# A nanobody against the hydrogenase maturation factor HypA

The surface this nanobody covers on HypA, from a Chloroflexota bacterium, is mostly loop, bordered by helical segments and a short strand. It mixes acidic and basic side chains with aromatic and aliphatic ones. Every structure and binding outcome described here comes from computational prediction, not from measurement.

Target sequence: MHEGALTEDLFEHVLIHAKEANARRVARVKVTIGALSDATPDSIKFYFDALAPGTLAEGAALEFESAPGLAHCVACNKDVEIDELYAACPDCGAFPLKVTRGNGVYLSSLEVETDEAKHEHIHK

Starting nanobody: QVQLVESGGGSVQAGGSLRLSCAASGVISSFLSVGWFRQAPGKQREFVAAIDSRRGRTYYADSVKGRFTITRDNAKNTMYLQMDSLKPEDTAVYYCNADRALPGDEVQDYWGQGTQVTVSS

Residues are numbered sequentially along each chain, not by an antibody scheme. At the start, the binder's S33, F47, A50 and Y59 gather around target Y86, CDR2 reaches target D38, E84 and L85, and CDR3 lies along the target from K98 to Y106. Each round applies its swaps to the running best.

## CDR3 and the CDR2 edge

Adding G104T to the binder's CDR3 should make binding tighter. The glycine only grazes target R101 and Y106, and the threonine just as lightly touches H13 and Y106. Elsewhere, binder R54 gains a salt bridge with target D38, while binder R54 and D105 lose hydrogen bonds to the target backbone. Threonine restricts the backbone more than glycine does, so the benefit may come from loop shape. G104T is carried forward.

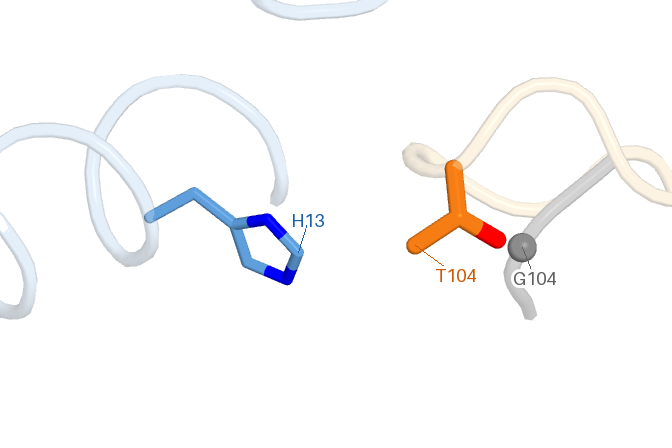
Binder swap G104T near target H13, with the old side chain gray, the new one orange and target residues blue. The close-ups each come from a single predicted structure, whose polar contacts are dashed; a bond that most other predictions lack is treated as absent in the text.

The complex with the binder bearing A101L/P103I is predicted to be looser than with the running best. Leucine rests against target N103, as alanine does. Proline packs against target D9 and H13 on a helix, but isoleucine keeps only H13. Binder N97 also loses its hydrogen bond to target K98, and binder D105 its packing on target R101. The bulkier pair may unsettle CDR3, though neither swap can be blamed alone.

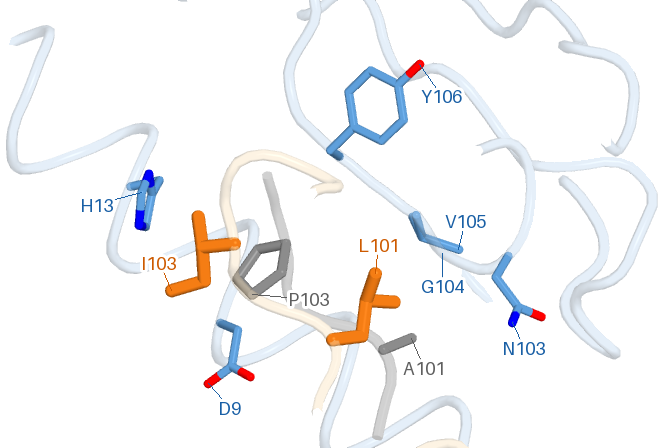
Binder swaps P103I and A101L with target D9, H13, N103 and Y106.

With R57E/V107L, the binder is predicted to be tighter than the running best. In CDR3, leucine trades valine's contact with target T100 for packing on V99 and N103. In CDR2, position 57 exchanges a salt bridge with target E84 for a nearby like charge, which would normally be a cost. Binder L32 gains packing on target L85, binder R55 moves a backbone hydrogen bond from target L36 to D83, and binder S33 lets go of target Y86. The new packing may outweigh the repulsion, but the two swaps are not separated. Both are carried forward.

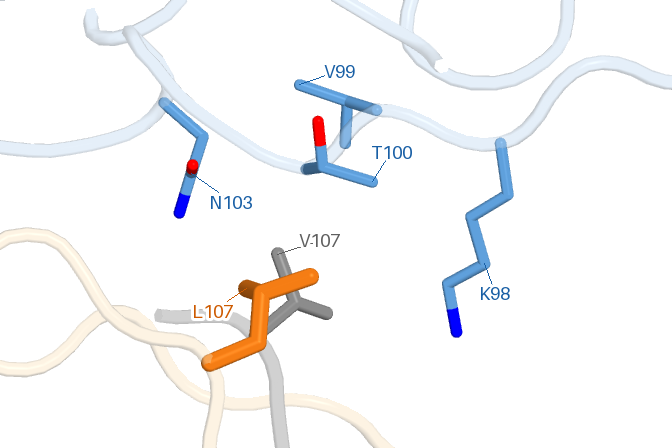
Binder swap V107L with target K98, V99, T100 and N103.

## Around target K98 and R101

Adding S29Y/S53N/N97Y should make little difference to binding. At the base of CDR3, asparagine only brushes target Y86 and K98, whereas tyrosine packs on K98 and hydrogen-bonds to it. Neither Y29 in CDR1 nor N53 in CDR2 holds a steady target contact. Binder S33 regains target Y86, while binder L107 loses target N103, so gains and losses may cancel. The running best stays.

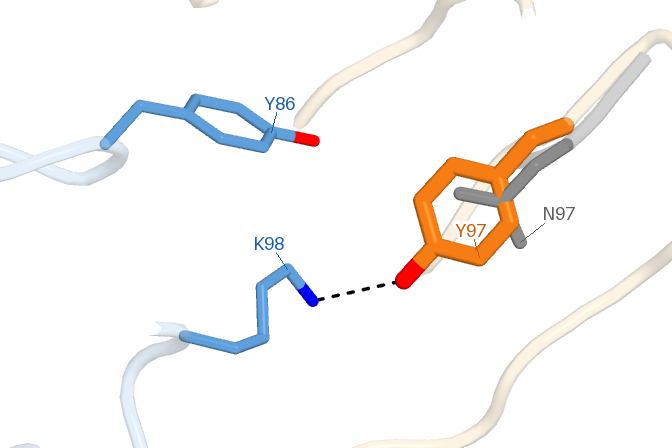
Binder swap N97Y with target Y86 and K98.

The complex with N97W/D105V/E106N is predicted to be far looser than with the running best. The variant cannot be placed on the target with confidence, so its contacts are unknown. In the running best, binder N97 and E106 touch the target only lightly, but D105 packs on target R101 and Y106, forming a salt bridge with the first and a hydrogen bond with the second. Valine can make neither bond, which is a plausible cause, although the other swaps may contribute.

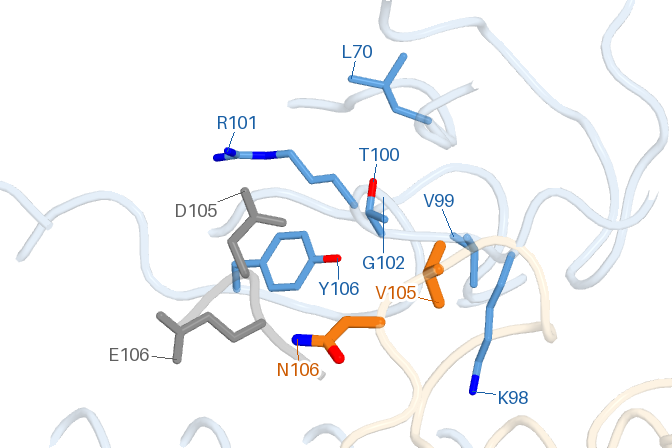
Binder swaps D105V and E106N, laid onto the earlier design's pose, with target K98, R101 and Y106.

## The helix at target D9 and the CDR1 rim

With P103G alone, the binder is predicted to be far looser than the running best, and again no reliable pose emerges. The proline packs on target D9 and H13, and its backbone hydrogen-bonds to that of target L107. Glycine removes the ring and frees the backbone, probably costing both packing and loop shape.

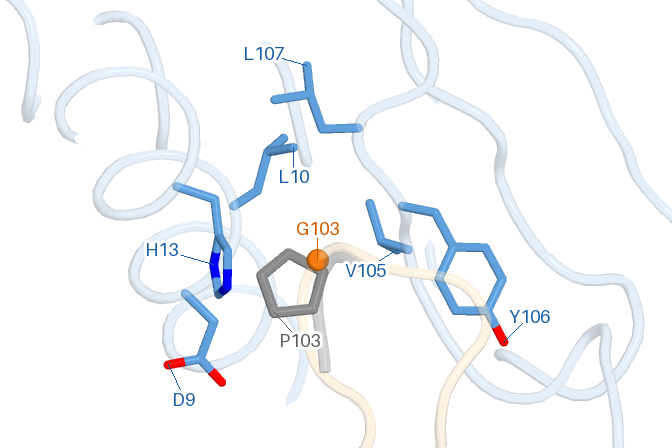
Binder swap P103G with target D9, H13 and L107.

Adding P103A should make binding much weaker. Alanine still packs on target D9 and H13, reaches L10, and makes a backbone hydrogen bond to D9. However, the backbone pairing with target L107 disappears, as does the bond from binder R55 to target D83. Touching the helix is evidently not enough. Together with the glycine and isoleucine variants, this suggests that proline's rigidity holds CDR3 in a suitable shape.

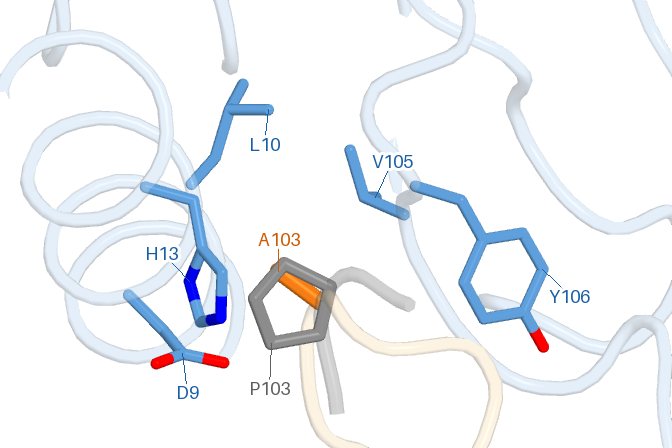
Binder swap P103A with target D9, L10 and H13.

The complex with S29Y/N97Y is predicted to be looser than with the running best. Y29, like the serine, only skims target H2 and A5, and Y97 here merely grazes target Y86. Binder S33 regains Y86, but binder D99 loses its salt bridge with target K98 and binder Y59 its packing on target E84. Those losses may explain the decline, since neither new ring finds much to hold.

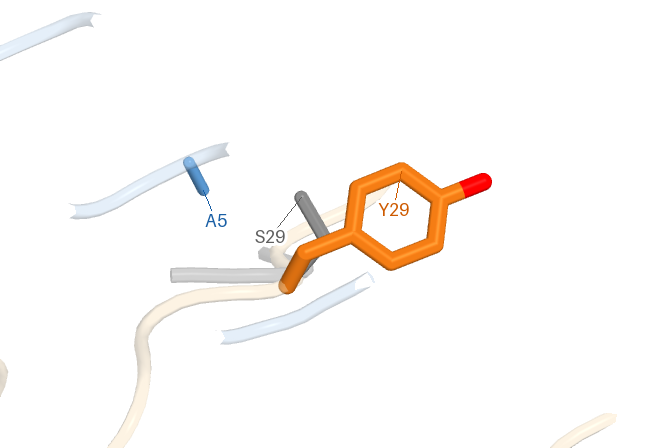
Binder swap S29Y near target A5.

With R100H, the binder is predicted to be looser than the running best. The CDR3 arginine forms a salt bridge with target D9, while histidine makes no lasting contact. Being shorter and mostly uncharged, it probably lacks both the reach and the charge that this aspartate favors.

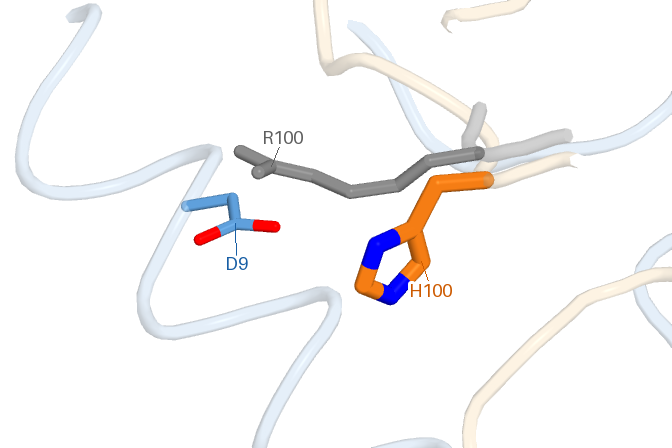
Binder swap R100H near target D9.

## The loops at target Y86 and R101

Adding Y59F/D105S should make binding much weaker. Phenylalanine keeps tyrosine's packing on target Y86 but loses E84. Serine still packs on target Y106, without aspartate's hydrogen bond to it or any hold on R101. The salt bridge from binder D99 to target K98 also goes, among other shifts. Losing two charge pairs is a likely cause, though the share of each swap is unknown.

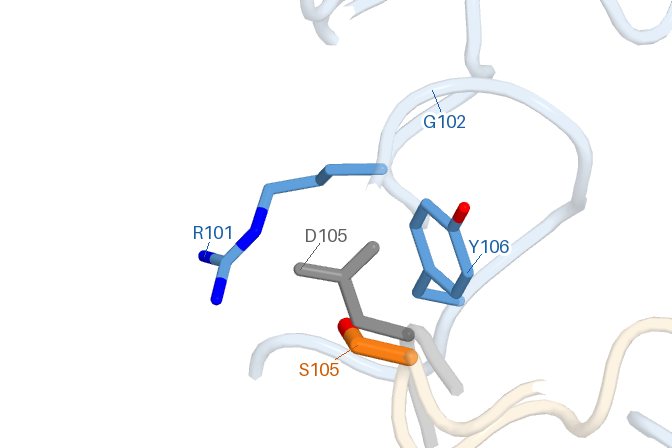
Binder swap D105S with target R101, G102 and Y106.

The complex with R100Y/D105Q is predicted to be far looser than with the running best. Both new residues keep their partners: binder Y100 hydrogen-bonds to target D9, and binder Q105 hydrogen-bonds to target R101 while packing on Y106. Each replaces a salt bridge with a neutral bond, which suggests that polarity alone cannot stand in for charge at one or both sites.

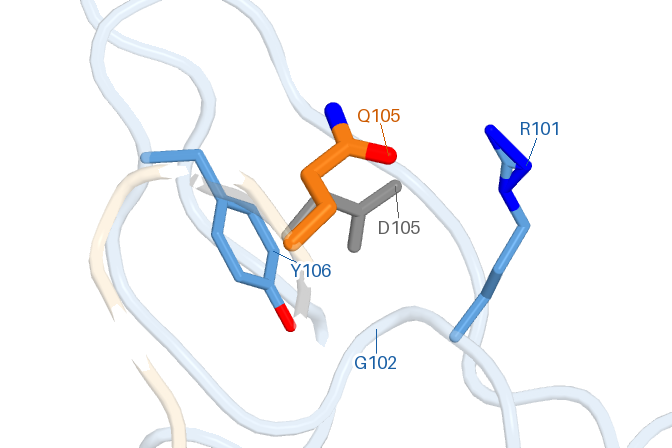
Binder swap D105Q with target R101, G102 and Y106.

With E57R/Y59W/D99W, the binder is predicted to be far looser than the running best. Binder R57 restores the salt bridge with target E84. W59 hydrogen-bonds to target E84 and the Y86 backbone and packs on L85, Y86 and F95. W99 packs on target L85 and V99 and hydrogen-bonds to Y86, but gives up aspartate's salt bridge with K98. Binder L32, R55 and L107 also lose contacts. The new contacts apparently fail to compensate, perhaps because two large rings disturb the fit.

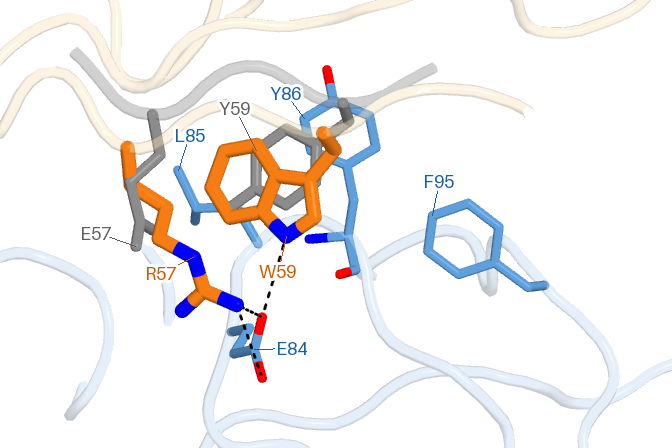
Binder swaps Y59W and E57R with target E84, L85, Y86 and F95.

Adding D99Y alone should make binding much weaker. The salt bridge with target K98 gives way to a glancing touch on Y86, and binder R55 loses its bond to target D83. As with tryptophan, an aromatic ring seems a poor substitute for a small acid facing a lysine.

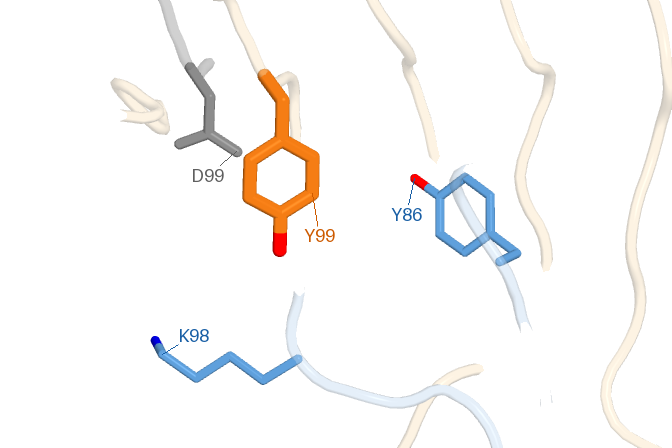
Binder swap D99Y with target Y86 and K98.

The complex with D105T is predicted to be far looser than with the running best. Threonine only brushes target T100, R101 and Y106, losing aspartate's packing, salt bridge and hydrogen bond. This swap isolates position 105, and it agrees with the valine, serine and glutamine variants in pointing to a need for the carboxylate.

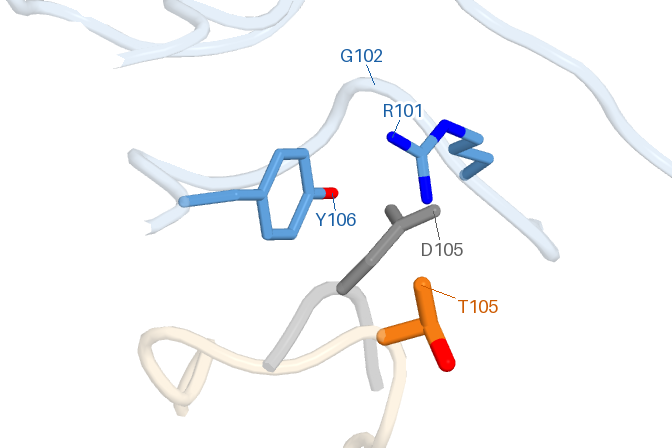
Binder swap D105T with target R101, G102 and Y106.

With S29Y/V34M/N97Y, the binder is predicted to be tighter than the running best. Y97 packs on target K98, where asparagine makes only slight contact, Y29 grazes target A5, and binder S33 regains target Y86. Position 34 in CDR1 has no steady target contact as valine or methionine. Yet V34M is the only difference from the S29Y/N97Y variant, so it accounts for the reversal in this background. Its contacts do not show why, though it may adjust the nanobody's internal packing. All three swaps are carried forward.

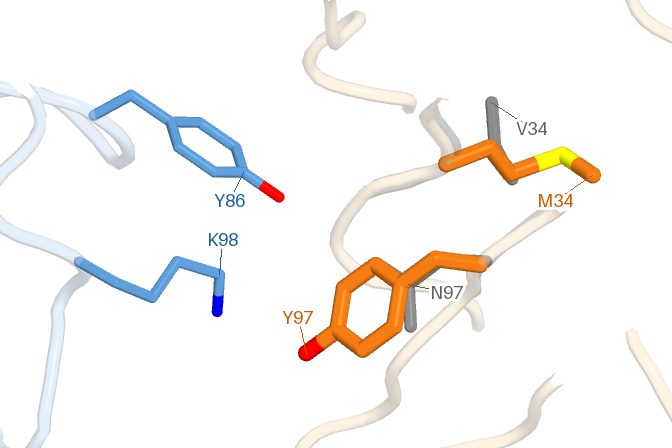
Binder swaps N97Y and V34M with target Y86 and K98.

## The whole interface

The best design overall carries S29Y/V34M/R57E/N97Y/G104T/V107L. It is predicted to bind far more tightly than the starting nanobody, with moderate confidence in the modelled interface.

Final nanobody: QVQLVESGGGSVQAGGSLRLSCAASGVIYSFLSMGWFRQAPGKQREFVAAIDSRRGETYYADSVKGRFTITRDNAKNTMYLQMDSLKPEDTAVYYCYADRALPTDELQDYWGQGTQVTVSS

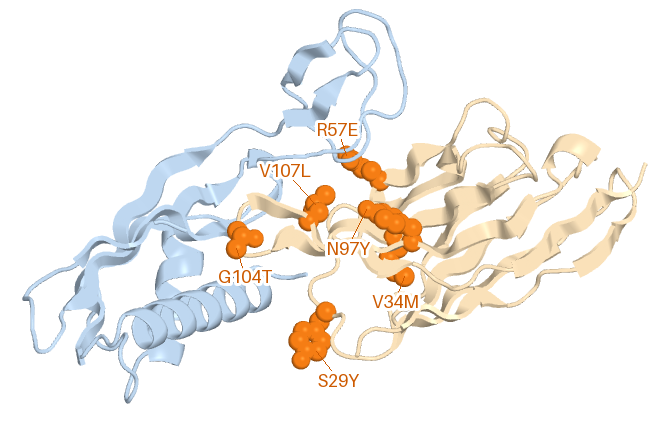
The final complex, with the target pale blue, the binder pale orange and side chains that differ from the start as orange spheres.

The predictions favor a CDR3 that answers the target's charges: binder D99 facing target K98, binder R100 facing target D9, and binder D105 against target R101 and Y106. The final model shows only packing at D105, so the role of its charge remains an inference. They also favor proline at binder 103, against target D9 and H13, and threonine over glycine at 104.

Around this loop, binder S33, F47, A50 and Y59 enclose target Y86, binder R54 and R55 pair with target D38, and binder L107 packs on target V99 and N103. Tyrosine at binder 97 is favored only in the variant that also has M34. A salt bridge to target E84 appears dispensable, although E57 is not shown to help by itself.

The predictions argue against neutral replacements at binder 99, 100 and 105, against replacing the proline at 103, and against adding bulky contacts at the expense of a charge pair.